# Designing an antibody Fv against an Alteromonadales orphan protein

The target is an orphan protein from Alteromonadales, possibly a single domain of it: MNLLVSEKCASELKKDNSKITLYEVSQLLQTLEPKTFKSRPDVKKVQDSEQEIYVLKYKSMRMFFTFSKDEDLVLMSTSYN

The starting Fv, with heavy (H:) and light (L:) chains each numbered sequentially: VH: EVQLQESGAELMKPGASVKISCKATGYPVKYNVMEWIKQRPGHSLEWIGEILPVLDMIYYNEKVKGKVTFTADASSNTAYMQLSSLTSEDSAVYYCARNPWGRGYWGQGTTLTVSS VL: DIELTQSPATLSVTPGDSVSLSCRASQSVGNNLHWYQQKSHESPRLLIKYATQLVSGIPSRFSGSGSGTDFTLSINSVETEDFGVYFCQQKKTPQSTFGGGTKLDIK

In silico complex, binder last:
């Protein structure tokens, strides 16, 4: 399983603009497994998307992701509320 | 199949520098955490640090800050650990590893001997 | 740094015995505690991840329990291939640490 991240998304994650550390993000992403992630209480399917997109909620951050056919973790975007 | 292949044993003099490599097959190093672990003979495992290249995330054990440098090369799919200012305390087996993801993966270990 | 204290340091048993190995953290690591086995002249291998999750390919006689500060690795009916050293590791903080190890010896 690989973490696929655009350069733009990677740049956004590296900014020290929140109470959430980069280490916390890396640890959370490592817990996502292609066969079991859907049953997690902190993961929800994004409704009405044409792609199988999921959101992982952690503190004030939402991480939007999917798994590819090769079971790679694709981090699509992040947002803060 | 995921495999981690480390560079061969090194015999070094005090004060020198050495660069240990860890070539991954079965996944790209750029997108995955790689940790480095030291084990002196008869001692426990000692965490040296970790790197996640795509995020420029690098953490070192505070006890080795200034002695160790991690890098990775996406084109050769290889992670590196450089040790500087070698002393006899650096004589150990060094592992690269990818844990706890999947089944856990460890290199075969690189033996470093520092003697005059 | 979070100190991990493993006990006992050495445990001598006969094949067929059931054993429990302790790992205690100086502060809570949640479930971010992992167990490894190292046989003589080999690289360590991961047995249990996140305190309780048995790794694929590891025999079911191995199990993990605990959370926070107190963790246990259990081996039900030890086999001769199980002798070696067992380590715990916490990855709760960016300063990861290993325990001192428990050596499982044949009696």
């Amino acid at each position: 399983m690989n973490l696929l991240v655009s350069e733009k998304c990677a740049s956004e994650l590296k900014k020290d603009n929140s109470k959430i550390t980069l280490y916390e993000v890396s640890q959370l992403l490592q817990t996502l497994e292609p066969k079991t992630f859907k049953s997690r209480p902190d993961v929800k399917k994004v409704q009405d998307s044409e792609q199988e997109i999921y959101v992982l909620k952690y503190k004030s951050m939402r991480m939007f992701f999917t798994f590819s056919k090769d079971e790679d973790l694709v981090l699509m975007s992040t947002s803060y509320n | 199949e995921v495999q981690l292949q480390e560079s061969g044993a090194e015999l070094m003099k005090p004060g020198a520098s050495v660069k240990i490599s860890c070539k991954a097959t079965g996944y790209p190093v750029k997108y995955n955490v790689m940790e480095w672990i030291k084990q002196r003979p008869g001692h426990s495992l000692e965490w040296i640090g970790e790197i996640l290249p795509v995020l420029d995330m690098i953490y070192y054990n505070e006890k080795v800050k200034g002695k160790v440098t991690f890098t990775a090369d996406a084109s050769s799919n290889t992670a590196y650990m450089q040790l500087s200012s070698l002393t006899s305390e650096d004589s150990a087996v060094y592992y690269c590893a990818r844990n706890p993801w999947g089944r856990g993966y460890w290199g075969q270990g690189t033996t470093l001997t520092v003697s005059s | 740094d979070i100190e991990l204290t493993q006990s006992p340091a050495t445990l001598s048993v006969t094949p067929g015995d059931s054993v429990s190995l302790s790992c205690r953290a100086s502060q809570s690591v949640g479930n971010n505690l992992h167990w490894y086995q190292q046989k003589s002249h080999e690289s360590p291998r991961l047995l249990i991840k996140y305190a309780t999750q048995l790794v694929s390919g590891i025999p079911s006689r191995f199990s993990g329990s605990g959370s926070g500060t107190d963790f246990t690795l259990s081996i039900n009916s030890v086999e001769t291939e199980d002798f070696g050293v067992y380590f715990c590791q916490q990855k709760k903080t960016p300063q990861s640490t290993f325990g001192g190890g428990t050596k499982l010896d044949i009696k």

All structures and binding effects here come from prediction, not measurement.

## Step 1. H: proline 28 to asparagine, methionine 57 to valine, tryptophan 101 to methionine

H:Pro28 rests on target Asn2, H:Met57 on target Leu22 and Ser26, and H:Trp101 on target Met1. What happens when all three change?

Binding is predicted to weaken, so the starting sequence remains the working design. The complex cannot be modelled reliably, and no single mutation can be blamed.

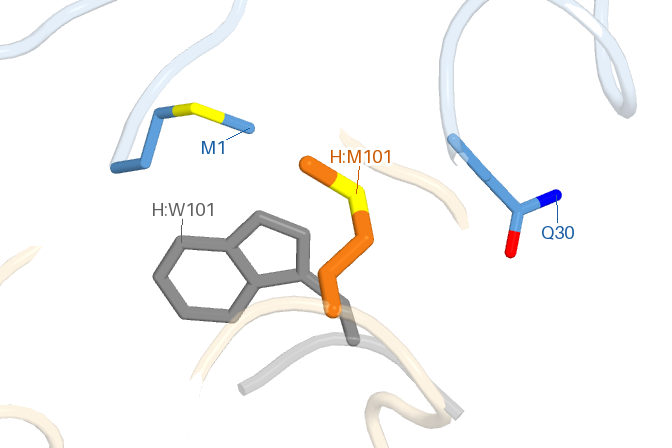
H: tryptophan 101 to methionine near target Met1 and Gln30, with the old side chain gray, the new one orange and the target blue. Each close-up shows one of several predicted models, with close polar atoms joined by dashes; the discussion ignores those that don't recur across predictions.

## Step 2. H: tyrosine 27 to phenylalanine, leucine 55 to glutamine, tyrosine 59 to phenylalanine

H:Tyr27 grazes target Asn2, and H:Leu55 lies against target Ala10 and Leu13. H:Tyr59 contacts target Tyr23 and hydrogen-bonds to its backbone. How does the interface take two lost hydroxyls and a new amide?

The set is expected to reduce affinity and is dropped. The pose is uncertain, though polar glutamine may suit that hydrophobic patch poorly.

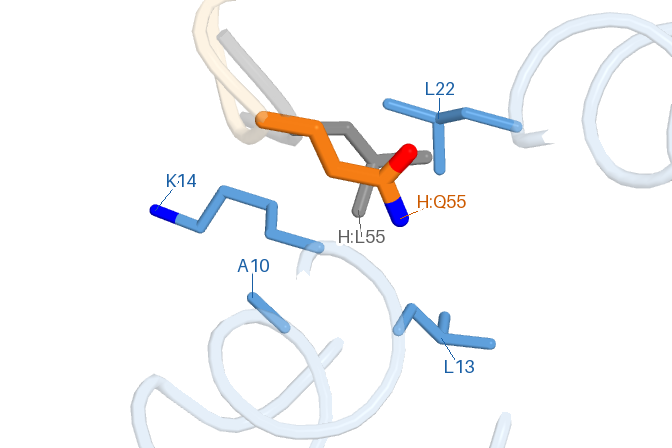
H: leucine 55 to glutamine, overlaid on the earlier pose, with target Ala10, Leu13, Lys14 and Leu22.

## Step 3. L: tyrosine 50 to isoleucine

L:Tyr50 leans on target Thr31. Does its ring matter?

Predicted affinity hardly moves, and tyrosine stays. Isoleucine makes no lasting contact, while H:Leu55 loses target Leu13 and H:Trp101 loses target Met1. The ring apparently contributes little.

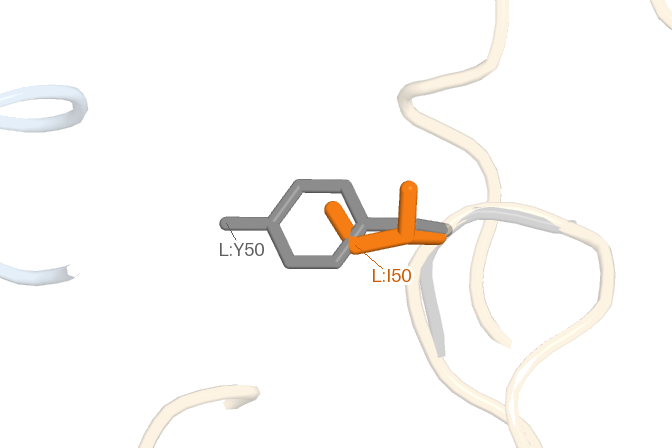
L: tyrosine 50 to isoleucine, with the old binder overlaid on the new pose and no target residue near enough to draw.

## Step 4. H: tyrosine 31 to valine, methionine 57 to asparagine

H:Tyr31 covers target Leu3 and Leu4, while H:Met57 meets target Leu22 and Ser26. What do shorter side chains do here?

They are predicted to weaken binding and are discarded. No dependable pose emerges, but either could remove hydrophobic contact with the target's leucines.

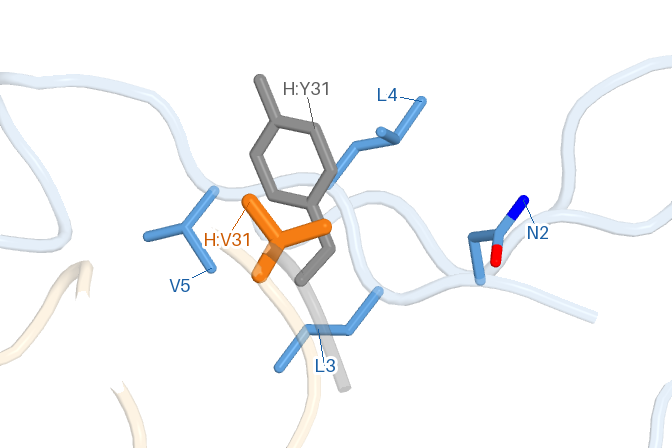
H: tyrosine 31 to valine beside target Asn2, Leu3, Leu4 and Val5.

## Step 5. H: asparagine 32 to phenylalanine, leucine 52 to phenylalanine; L: lysine 92 to proline

H:Asn32 hydrogen-bonds to target Asn2. H:Leu52 only brushes target Leu3 and Ser26, as L:Lys92 does target Tyr23. How do three rings fare?

Expected affinity falls, and the working design stands. The placement is unclear, though phenylalanine cannot reproduce the side-chain hydrogen bonding of H:Asn32.

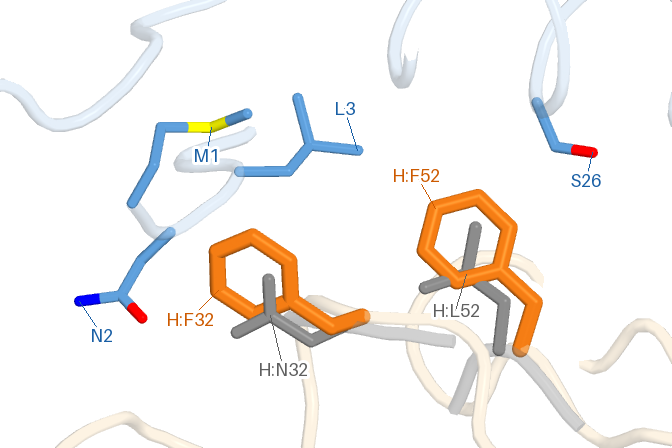
H: asparagine 32 and leucine 52 to phenylalanine, overlaid on the earlier pose, with target Met1, Asn2, Leu3 and Ser26.

## Step 6. H: proline 100 to glutamine

H:Pro100, in CDR-H3, scarcely reaches target Gln30. What does a longer, flexible residue do?

This mutation is predicted to strengthen binding greatly and enters the working design. Glutamine settles against target Gln30. Elsewhere, H:Tyr31 and H:Trp101 gain contact with target Asn2, and H:Val54 with target Val5. Removing proline's constraint may let the loop, and with it the whole Fv, seat better.

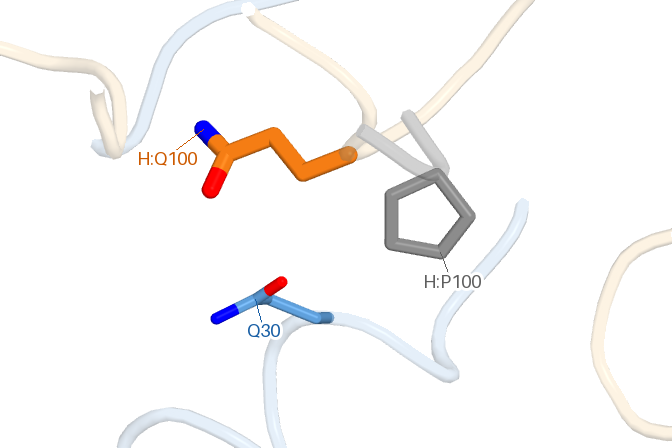
H: proline 100 to glutamine beside target Gln30, with the old binder overlaid on the new pose.

## Step 7. H: asparagine 32 to phenylalanine, methionine 57 to leucine

H:Asn32 still bonds to target Asn2, and H:Met57 still touches target Leu22 and Ser26. How do these hydrophobic replacements compare?

The pair is expected to reduce affinity sharply and is rejected. With no trustworthy pose, the cause could be a lost hydrogen bond, leucine's branching, or both.

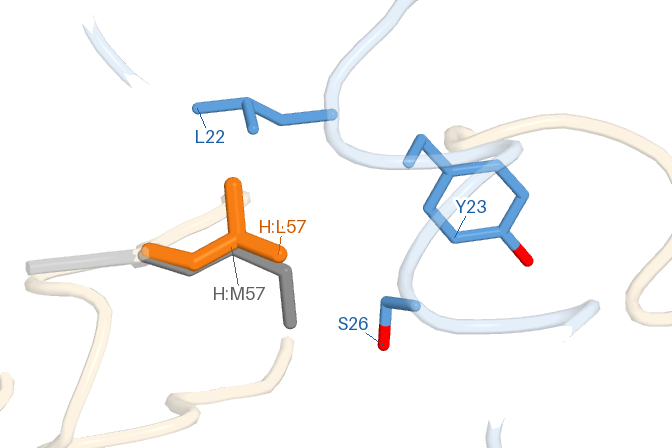
H: methionine 57 to leucine near target Leu22, Tyr23 and Ser26.

## Step 8. H: tyrosine 59 to proline

H:Tyr59 offers target Tyr23 both packing and a hydrogen bond to its backbone. Can proline stand in?

Binding is predicted to stay about level, so tyrosine is retained. Proline loses the bond but still contacts Tyr23, which H:Met57 now reaches too. The bond seems dispensable.

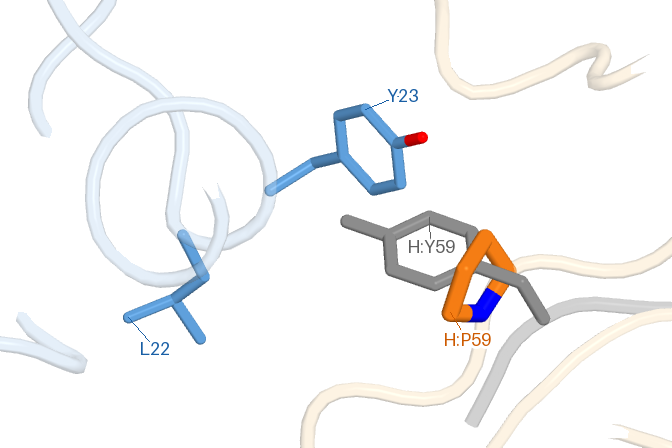
H: tyrosine 59 to proline beside target Leu22 and Tyr23.

## Step 9. H: glutamate 50 to tyrosine, tryptophan 101 to isoleucine; L: lysine 49 to histidine

H:Glu50 skims target Tyr23 and Gln27, and L:Lys49 forms a salt bridge with target Glu33. H:Trp101 now contacts target Met1, Asn2, Leu3, Leu29, Gln30 and Leu73, and hydrogen-bonds to the backbone of Gln30 and Leu32. What follows from replacing them?

Predicted binding weakens greatly, and none is kept. The pose is unresolved, but isoleucine lacks the indole's breadth and NH donor, and mostly neutral histidine is a poor partner for glutamate.

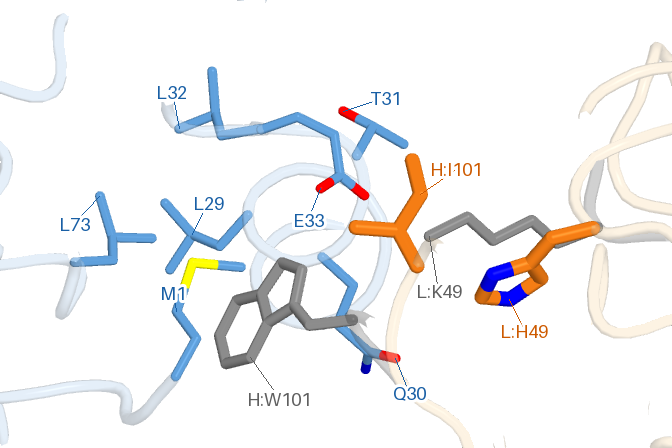
H: tryptophan 101 to isoleucine and L: lysine 49 to histidine, overlaid on the earlier pose, with target Met1, Leu29 through Glu33, and Leu73.

## Step 10. H: asparagine 32 to lysine, valine 33 to threonine, arginine 98 to leucine

H:Asn32 bonds to target Asn2 and H:Arg98 to the backbone of target Met1; H:Val33 grazes target Ser26 and Gln30. What comes of rearranging the polar groups?

The combination is expected to reduce affinity and is set aside. Lysine bonds to the Met1 backbone instead of Asn2, while threonine and leucine find no stable partner. H:Gln100 gains a bond to target Gln30, but H:Trp101 loses its bond to that residue's backbone and its Asn2 contact, and H:Tyr59 loses its bond. The losses probably outweigh the gains.

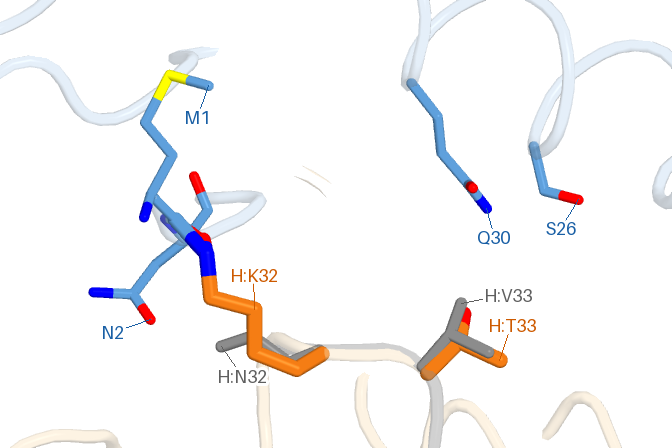
H: asparagine 32 to lysine and valine 33 to threonine, with target Met1, Asn2, Ser26 and Gln30.

## Step 11. H: leucine 52 to phenylalanine; L: lysine 91 to arginine

H:Leu52 makes only glancing contact with target Leu3 and Ser26, and the L:Lys91 backbone bonds to target Tyr23. What does extra bulk do?

It is expected to enhance affinity, and both mutations join the working design. Phenylalanine presses on Leu3 and Ser26, while arginine preserves the backbone bond. H:Asn32 adds a bond to the target Met1 backbone, H:Gln100 bonds to target Gln27, and H:Met57 reaches Tyr23, though H:Tyr59 loses its bond. The ring may fill a gap, which would point to its companions as the trouble in step 5, but neither mutation is tested alone.

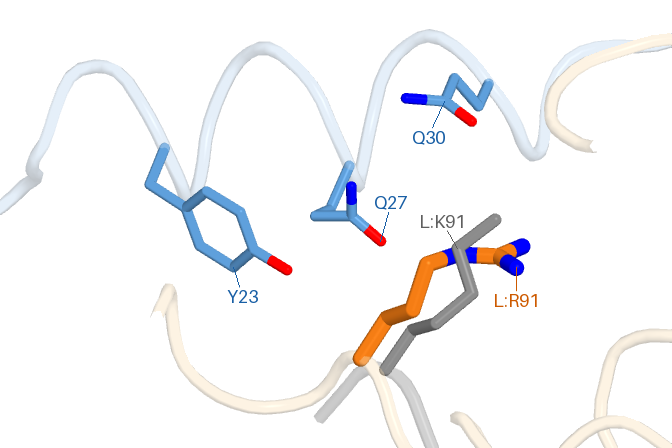
L: lysine 91 to arginine near target Tyr23, Gln27 and Gln30.

## Step 12. H: valine 54 to isoleucine

H:Val54 sits against target Val5. Does one more carbon count?

No appreciable change in affinity is predicted, and valine remains. Isoleucine keeps the contact and H:Lys30 gains a salt bridge with target Glu7, to no evident benefit. Either branched side chain seems adequate.

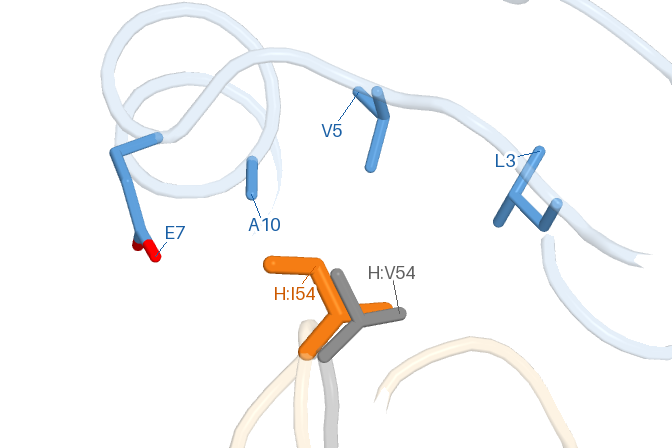
H: valine 54 to isoleucine with target Leu3, Val5, Glu7 and Ala10.

## Step 13. H: asparagine 32 to histidine, leucine 55 to phenylalanine; L: arginine 91 to lysine

H:Asn32 bonds to target Met1 and Asn2, H:Leu55 touches target Leu3, Ala10 and Leu22, and the L:Arg91 backbone bonds to target Tyr23. Which way does this trio go?

It is predicted to weaken binding and is not adopted. Phenylalanine additionally reaches target Leu13 and Leu29, lysine keeps the backbone bond, and H:Trp101 gains a bond to the target Leu32 backbone. However, histidine bonds only to Asn2, H:Tyr31 loses its backbone bond to Leu3 and its contact with target Leu4, and H:Val54 leaves target Val5. Wider packing may not repay a looser hold on the target's first strand.

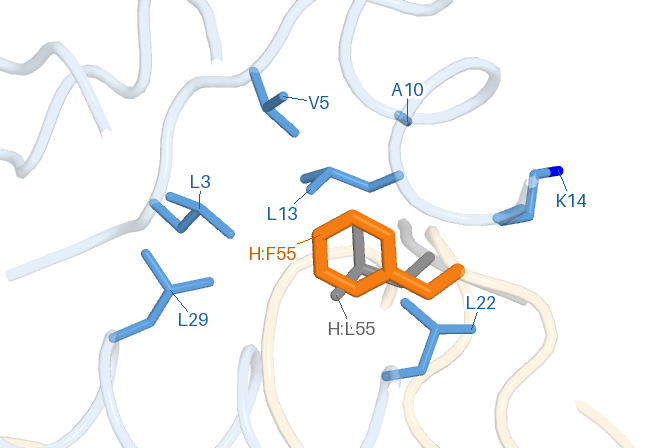
H: leucine 55 to phenylalanine among target Leu3, Val5, Ala10, Leu13, Lys14, Leu22 and Leu29.

## Step 14. L: threonine 93 to valine

L:Thr93 bonds through its backbone to target Tyr23. What if its hydroxyl becomes a methyl?

Expected affinity is essentially unchanged, so threonine stays. Valine merely grazes Tyr23, H:Met57 loses that residue, and H:Asn32 loses its bond to target Met1. H:Tyr59 regains its bond to the Tyr23 backbone, perhaps compensating.

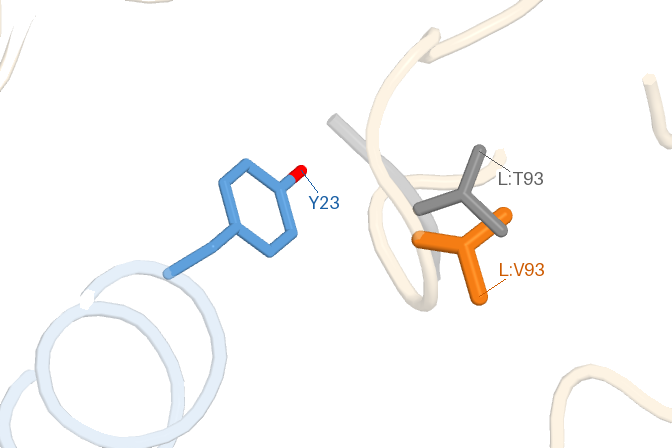
L: threonine 93 to valine beside target Tyr23.

## Step 15. H: valine 54 to phenylalanine, tryptophan 101 to methionine

H:Val54 meets target Val5, while H:Trp101 nestles among target Met1, Asn2, Leu3, Leu29, Gln30 and Leu73, bonding to the Gln30 backbone. What if one grows and the other shrinks?

A large loss of affinity is predicted, and both are abandoned. The pose is unreliable. Every variant lacking H:Trp101 has fared poorly, suggesting the indole matters, although other mutations always accompany its loss.

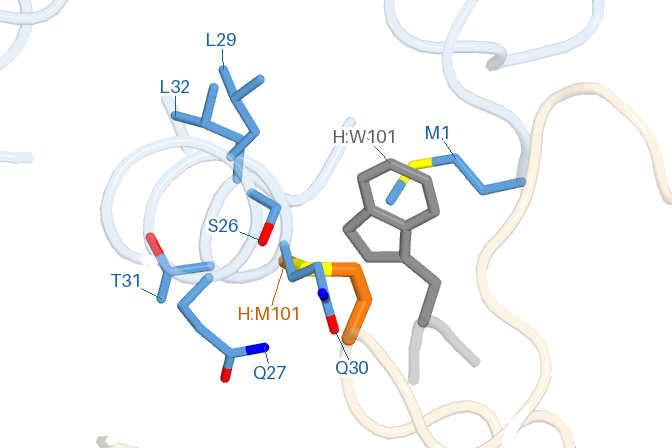
H: tryptophan 101 to methionine, overlaid on the earlier pose, with target Met1, Ser26, Gln27 and Leu29 through Leu32.

## Step 16. H: arginine 98 to tyrosine

H:Arg98 hydrogen-bonds to the backbone of target Met1. Can tyrosine do the same?

The swap is expected to reduce affinity, so arginine is kept. Tyrosine makes no persistent contact. H:Arg103 bonds to Met1 instead, but H:Asn32 loses its bond there, and H:Pro28 and H:Tyr31 slip off target Asn2. Together with step 10, this suggests that arginine's long donor side chain helps position the target's N-terminus.

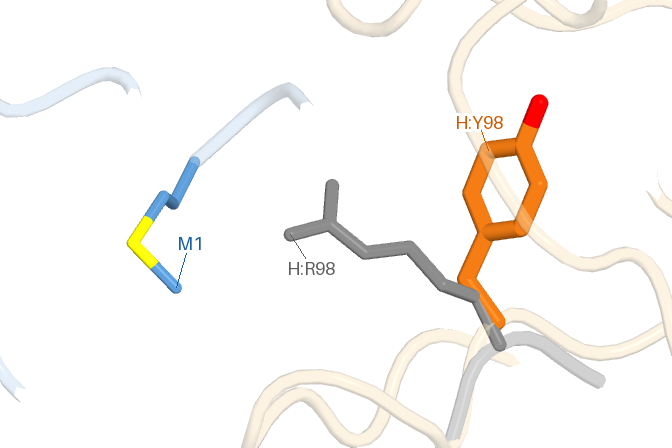
H: arginine 98 to tyrosine near target Met1.

## Step 17. H: proline 28 to glycine, arginine 103 to lysine; L: lysine 92 to glutamate

H:Pro28 rests on target Asn2, H:Arg103 has no regular target partner, and L:Lys92 brushes target Tyr23. What do these mutations bring?

They are predicted to strengthen binding, and all three enter the working design. The glycine backbone hydrogen-bonds to Asn2, while lysine stays clear of the target and glutamate only skims Tyr23. H:Trp101 gains a bond to the target Leu32 backbone, and H:Gln100 loses its bond to target Gln27. Glycine's flexibility and free NH may help, but the credit cannot be divided.

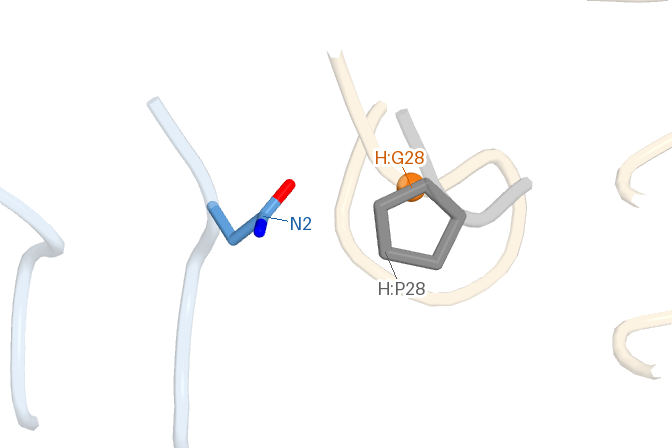
H: proline 28 to glycine beside target Asn2.

## Step 18. H: glycine 28 to proline, asparagine 32 to tyrosine, phenylalanine 52 to tyrosine

H:Gly28 bonds to target Asn2, H:Asn32 bonds to target Met1 and Asn2, and H:Phe52 lies on target Leu3. How does the interface respond?

Binding is predicted to weaken markedly, leaving the working design unchanged. No convincing pose is found. Proline and the bulkier residue at 32 may disrupt the bonding around Asn2, and the hydroxyl at 52 may suit Leu3 poorly.

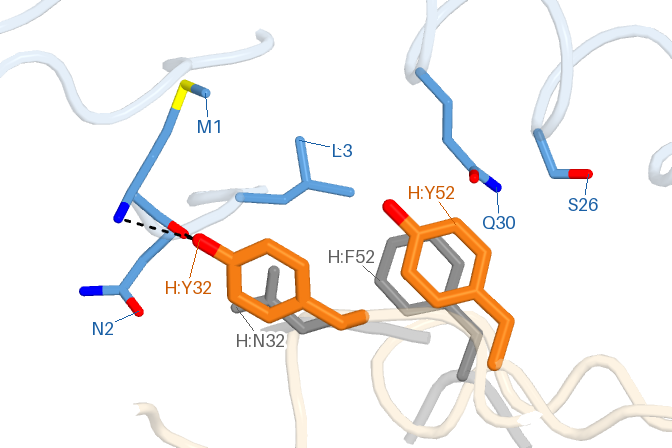
H: asparagine 32 and phenylalanine 52 to tyrosine, with target Met1, Asn2, Leu3, Ser26 and Gln30.

## What the predictions favor

The best design comes from step 17 and carries H:Gly28, H:Phe52, H:Gln100, H:Lys103, L:Arg91 and L:Glu92. It has a confidently modelled interface and is predicted to bind far more strongly than the start.

Its sequence: VH: EVQLQESGAELMKPGASVKISCKATGYGVKYNVMEWIKQRPGHSLEWIGEIFPVLDMIYYNEKVKGKVTFTADASSNTAYMQLSSLTSEDSAVYYCARNQWGKGYWGQGTTLTVSS VL: DIELTQSPATLSVTPGDSVSLSCRASQSVGNNLHWYQQKSHESPRLLIKYATQLVSGIPSRFSGSGSGTDFTLSINSVETEDFGVYFCQQRETPQSTFGGGTKLDIK

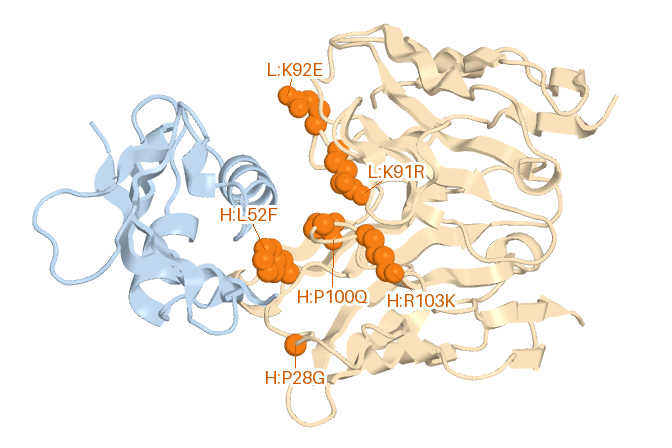
The final complex, with the target pale blue, the binder pale orange and side chains differing from the start as orange spheres.

At the target's N-terminus, the predictions favor hydrogen bonds to Met1 and Asn2 from the H:Gly28 backbone, the compact amide of H:Asn32 and the long side chain of H:Arg98. Alongside, they favor aromatic H:Tyr31 and H:Phe52 over target Leu3, and aliphatic H:Val54, H:Leu55 and H:Met57 against target Val5 and Leu22.

Around target Gln30, they favor glutamine over proline at H:100, the only gain traced to a single mutation, and tryptophan at H:101 for both packing and hydrogen bonding. The backbones of L:Arg91 and L:Thr93 bond to target Tyr23. Salt bridges join H:Asp56 to target Lys14 and L:Lys49 to target Glu33, though neither is tested alone.

L:50, L:93, H:54 and H:59 each tolerate a substitution without predicted gain. The models argue against replacing H:Arg98 and, less directly because those mutations come in groups, against enlarging H:Asn32 or replacing H:Met57 or H:Trp101. They also caution against extra packing that comes with a looser hold on the target's first strand.